# A helical minibinder against a DUF7673 domain

The target is a DUF7673 domain-containing protein from Acetobacteraceae, possibly a single domain of it.

Target: MNEEAQKSLSNLISLSYGNDKYQICIKDFLLSWWDEVTFGIFDMHRLSCLDDEKRKDISNVFSYLCLTGFIYPSQSTPYFEKLERLANWEWENREELRTGEHIYG

Starting binder, 90 residues: STRAEVKELKRLIRWSKRTIVKFKQQVVEFEEEIAASTSKKEIANNQKIIAMAKMFISFLKALLPVLKARLAEAEVRLAAEEATGLGHHH

All structures and changes in binding described here are computed, not measured.

The binder meets the target with two helices. On the first, Arg11 forms a salt bridge with target Glu36, Phe23 rests against target Phe42, Met44 and Phe62, and Gln26 hydrogen-bonds to the target's Asp43–His45 stretch. The second lays Ile49, Met52, Phe56, Phe59, Leu60 and Leu63 along a surface running from target Met44 to Phe70. Each design is compared with the reference, the best so far, which is initially this starting binder.

## 1. Leucine 60 to tyrosine

Carrying tyrosine in place of leucine 60, the binder forms a far weaker predicted interaction. The leucine lies against target Phe62 and Cys66. The tyrosine variant cannot be placed reliably on the target, so crowding by the larger ring is only a plausible explanation.

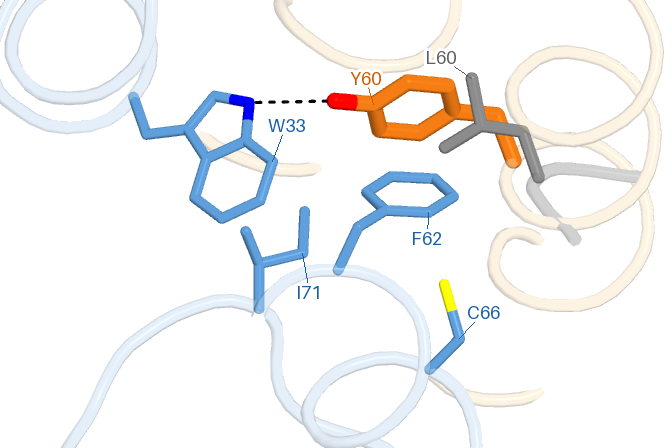
Leucine 60 to tyrosine near target Trp33, Phe62, Cys66 and Ile71, with the old side chain gray, the new one orange and target residues blue. Throughout, dashed lines are the polar contacts of just the one model drawn; the text goes by what most predictions agree on, which may be fewer bonds.

## 2. Arginine 11 to methionine, phenylalanine 23 to alanine

The form with methionine 11 and alanine 23 is predicted to grip far less tightly. Methionine cannot make the salt bridge to target Glu36, and alanine keeps target Met44 but loses Phe42 and Phe62. Binder Lys22 also loses its hydrogen bond to the target backbone. This design cannot apportion the damage between the substitutions.

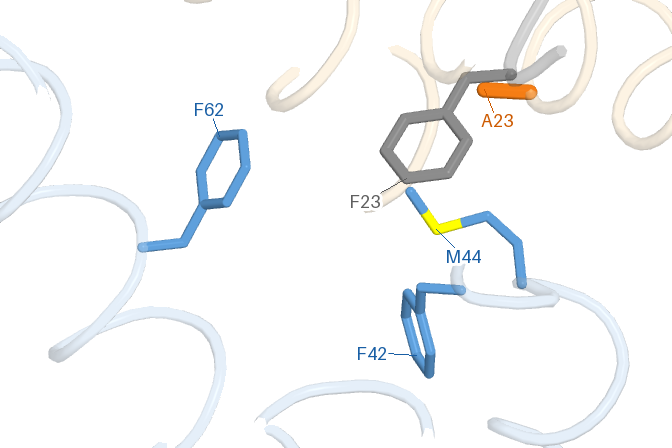
Phenylalanine 23 to alanine, with target Phe42, Met44 and Phe62.

## 3. Lysine 48 to tryptophan, phenylalanine 59 to aspartate

Grafting tryptophan 48 and aspartate 59 onto the reference leaves its modelled grip about the same. The tryptophan gives up a salt bridge with target Asp52 and leans on Arg55. The aspartate still meets target Cys66 and hydrogen-bonds to Ser63, where phenylalanine simply rested. Gains and losses may cancel, and neither substitution is kept.

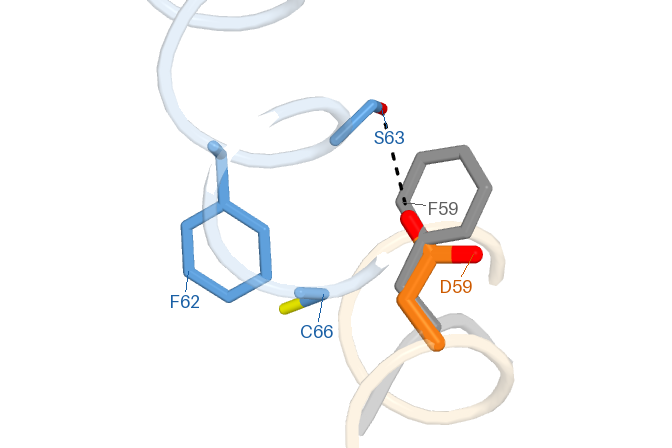
Phenylalanine 59 to aspartate, with target Phe62, Ser63 and Cys66.

## 4. Glutamine 26 to methionine

If glutamine 26 becomes methionine, binding is expected to fall sharply. The glutamine hydrogen-bonds to target Asp43, His45 and the Met44 backbone. Methionine lies against the same residues but has no amide to make those bonds, and the polar links from binder Arg11 and Lys22 also disappear. Filling this space is apparently not enough.

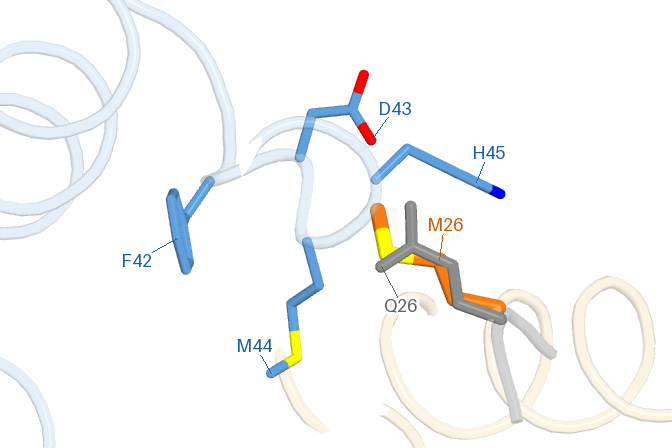
Glutamine 26 to methionine, with target Phe42, Asp43, Met44 and His45.

## 5. Glutamate 33 to glycine

Changing binder glutamate 33 to glycine produces essentially unaltered predicted binding. The glutamate only grazes target His45 and glycine makes no lasting contact, so there is probably little to lose. The reference stands.

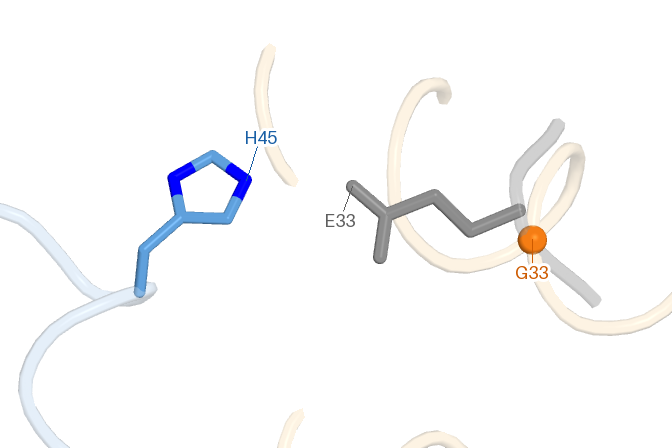
Glutamate 33 to glycine, with target His45.

## 6. Isoleucine 49 to alanine

Once alanine replaces isoleucine 49, computed affinity is much lower. The branched side chain sits among target Met44, Leu47, Ser48 and Arg55, whereas alanine just brushes Met44. Target Arg55 also loses its hydrogen bond with binder Asn45 and lies near the like-charged binder Lys48. The isoleucine seems both to fill a hollow and to organize its surroundings.

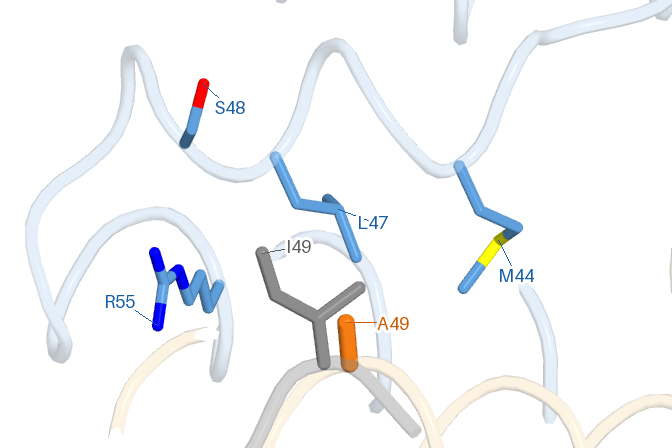
Isoleucine 49 to alanine, with target Met44, Leu47, Ser48 and Arg55.

## 7. Phenylalanine 23 to leucine

With phenylalanine 23 changed to leucine, the binder forms a weaker modelled interaction. Like alanine earlier, leucine retains target Met44 but not Phe42 or Phe62. Nonpolar character alone seems insufficient, and this aromatic patch may call for the reach of a ring.

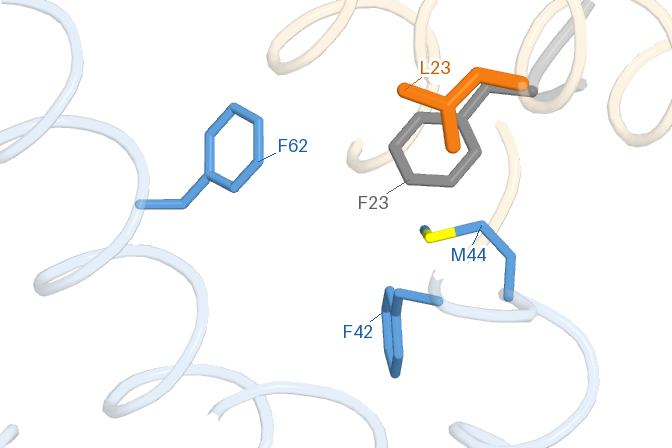
Phenylalanine 23 to leucine, with target Phe42, Met44 and Phe62.

## 8. Methionine 55 to leucine

The form with leucine for binder methionine 55 is predicted to grip about as tightly. Both side chains merely skim target Ser59, which suggests a peripheral position. The methionine stays.

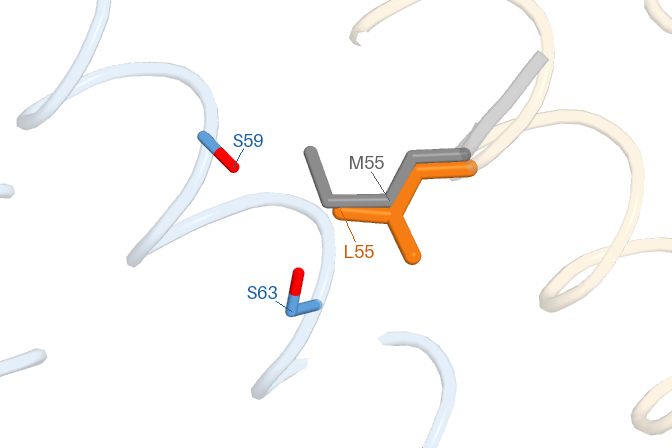
Methionine 55 to leucine, with target Ser59 and Ser63.

## 9. Arginine 11 to glutamine, glutamate 33 to isoleucine

Introducing glutamine 11 and isoleucine 33 leaves the computed grip roughly unchanged, and neither is adopted. The salt bridge to target Glu36 is lost, while isoleucine, like glutamate, stays at the fringe of target His45. The bridge thus looks dispensable, which points to alanine 23 as the likelier cause of the loss in design 2.

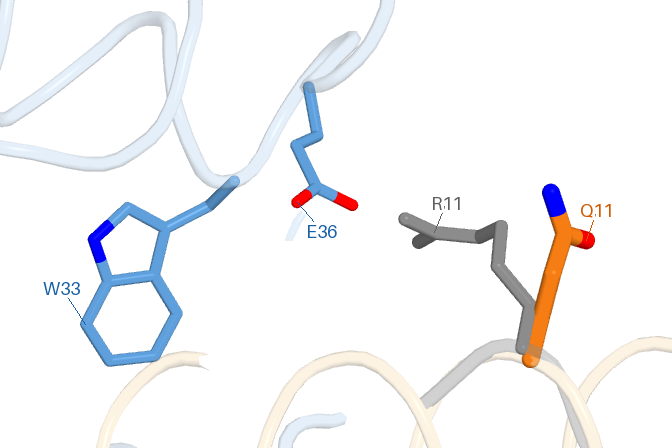
Arginine 11 to glutamine, with target Trp33 and Glu36.

## 10. Threonine 19 to serine, leucine 63 to valine

If threonine 19 becomes serine and leucine 63 becomes valine, predicted binding goes up. Serine, like threonine, has only a glancing contact with target Ile41. Valine keeps target Cys66 and Phe70 but withdraws from Gly69. Smaller side chains may let the helices settle more comfortably, although the contacts show no clear cause and neither substitution is isolated. Both enter the new reference.

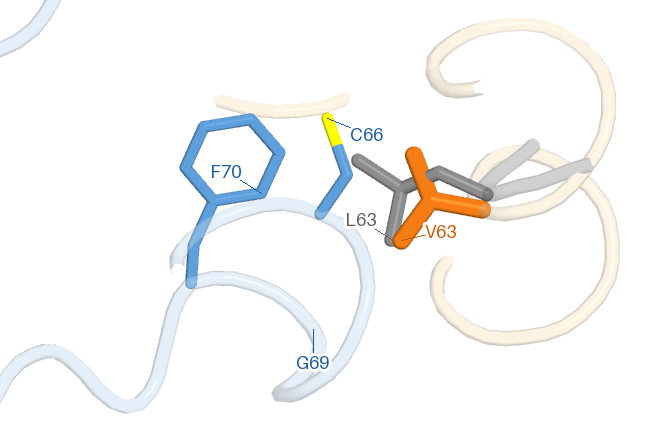
Leucine 63 to valine, with target Cys66, Gly69 and Phe70.

## 11. Leucine 60 to asparagine, arginine 70 to leucine

Asparagine 60 and leucine 70 together produce far weaker predicted binding. The polar asparagine scarcely reaches target Phe62 and Phe70, where leucine sat against Phe62. Leucine 70 drops the hydrogen bond that arginine makes in this reference to the backbone of target Gly69. Either loss could be responsible.

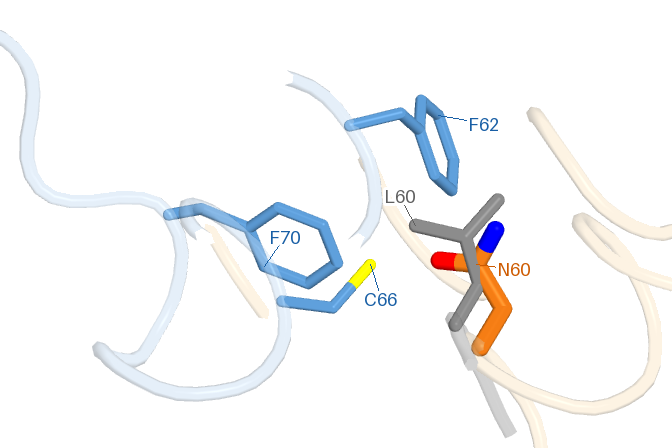
Leucine 60 to asparagine, with target Phe62, Cys66 and Phe70.

## 12. Glutamate 33 to arginine, alanine 53 to leucine

Once arginine 33 and leucine 53 are in the binder, expected affinity is much lower. The arginine remains marginal to target His45. Leucine meets target Met44 as alanine does, and binder Gln26 loses some contact with target Asp43. Since position 33 tolerates glycine and isoleucine, crowding at 53 is the likelier cause, though the reversed charge cannot be excluded.

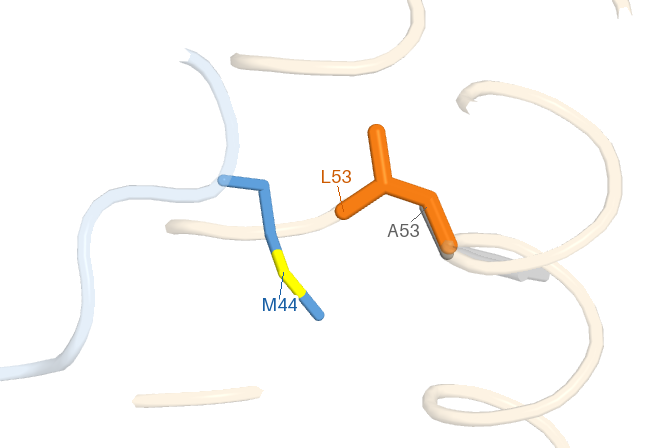
Alanine 53 to leucine, with target Met44.

## 13. Phenylalanine 30 to histidine, valine 63 to phenylalanine

Carrying histidine 30 and phenylalanine 63, the binder forms a far weaker computed interaction. The more polar histidine keeps target His45 but lets go of Met44. Phenylalanine 63 touches target Gly69 instead of Cys66 and Phe70, perhaps because it is too large for the valine's place. Their separate effects are unknown.

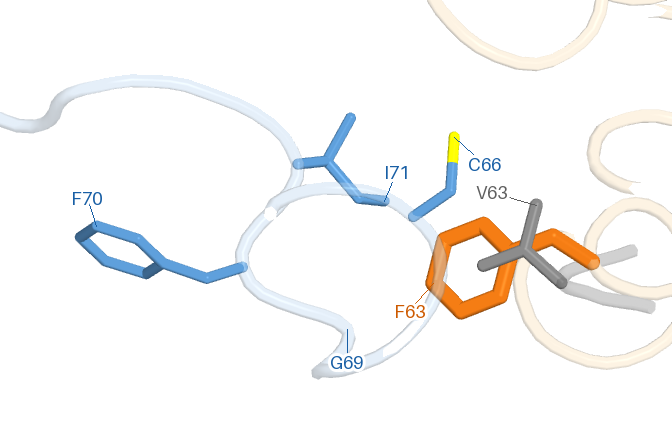
Valine 63 to phenylalanine, with target Cys66, Gly69, Phe70 and Ile71.

## 14. Phenylalanine 59 to leucine

The form with leucine for phenylalanine 59 is predicted to grip more tightly and becomes the reference. Leucine retains target Ser63 and Cys66 and adds Phe62 and Leu67. A compact, branched side chain may fit this helical surface better than a flat ring, consistent with the earlier tolerance of the similarly shaped aspartate.

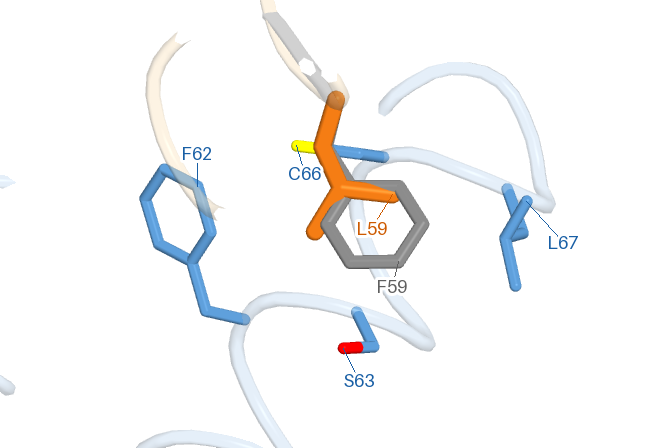
Phenylalanine 59 to leucine, with target Phe62, Ser63, Cys66 and Leu67.

## 15. Phenylalanine 23 to tryptophan

Substituting tryptophan for phenylalanine 23 leaves the modelled grip about the same. In this reference the phenylalanine contacts only target Met44. Tryptophan adds Phe62 and a hydrogen bond to the Phe42 backbone, while binder Leu59 loses target Leu67. Either ring appears to serve, and phenylalanine is retained.

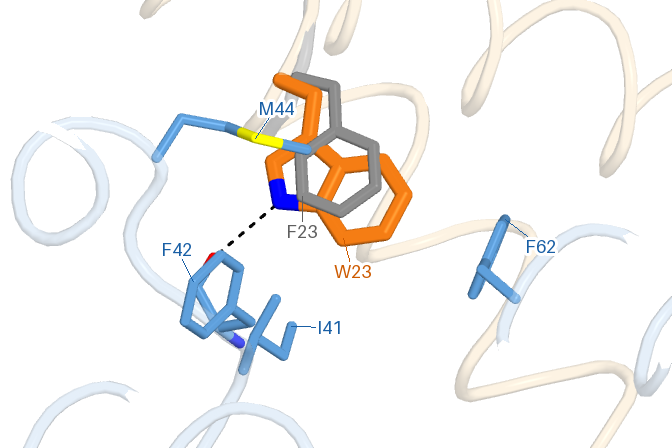
Phenylalanine 23 to tryptophan, with target Ile41, Phe42, Met44 and Phe62.

## 16. Tryptophan 15 to asparagine

If tryptophan 15 becomes asparagine, predicted binding rises, and the substitution is kept. Asparagine still meets target Trp33 and Glu36 but gives up Phe62, Phe70 and a hydrogen bond to the Ser32 backbone. Binder Ser19 now reaches target Trp33, and binder Arg11 shifts its hydrogen bond from the backbone of target Trp33 to that of Trp34. Removing bulk may let the first helix seat better.

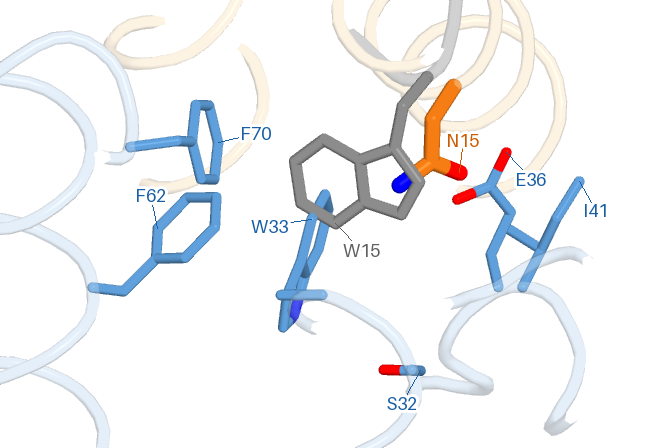
Tryptophan 15 to asparagine, with target Ser32, Trp33, Glu36, Ile41, Phe62 and Phe70.

## What the target wants from a binder

The best design combines Asn15, Ser19, Leu59 and Val63. Its interface is confidently modelled, and it is predicted to bind far better than the starting binder.

Final binder: STRAEVKELKRLIRNSKRSIVKFKQQVVEFEEEIAASTSKKEIANNQKIIAMAKMFISLLKAVLPVLKARLAEAEVRLAAEEATGLGHHH

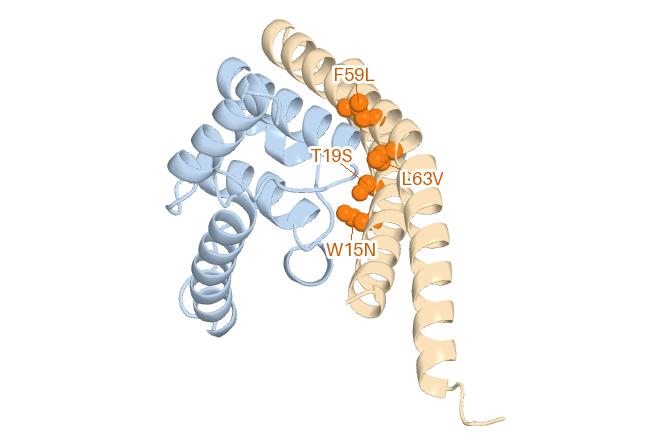
The final complex, with the target pale blue, the binder pale orange and side chains that differ from the start as orange spheres.

The predictions favor a hydrogen-bonding glutamine at binder position 26, facing target Asp43–His45, an aromatic ring at 23 beside target Met44, and a substantial nonpolar side chain at 49 against target Leu47 and Arg55. Along the target helix bearing Phe62 and Cys66, they favor leucine at binder positions 59 and 60. Binder Phe56 also lies in this core, but its role is untested.

More bulk is not generally rewarded. Asparagine is preferred to tryptophan at binder position 15, and paired substitutions tentatively support serine at 19, valine at 63, and keeping alanine at 53 and phenylalanine at 30. Binder positions 11, 33 and 55 appear more permissive. The clearest things to avoid are removing the amide at 26, shrinking 23 or 49, and placing tyrosine at 60.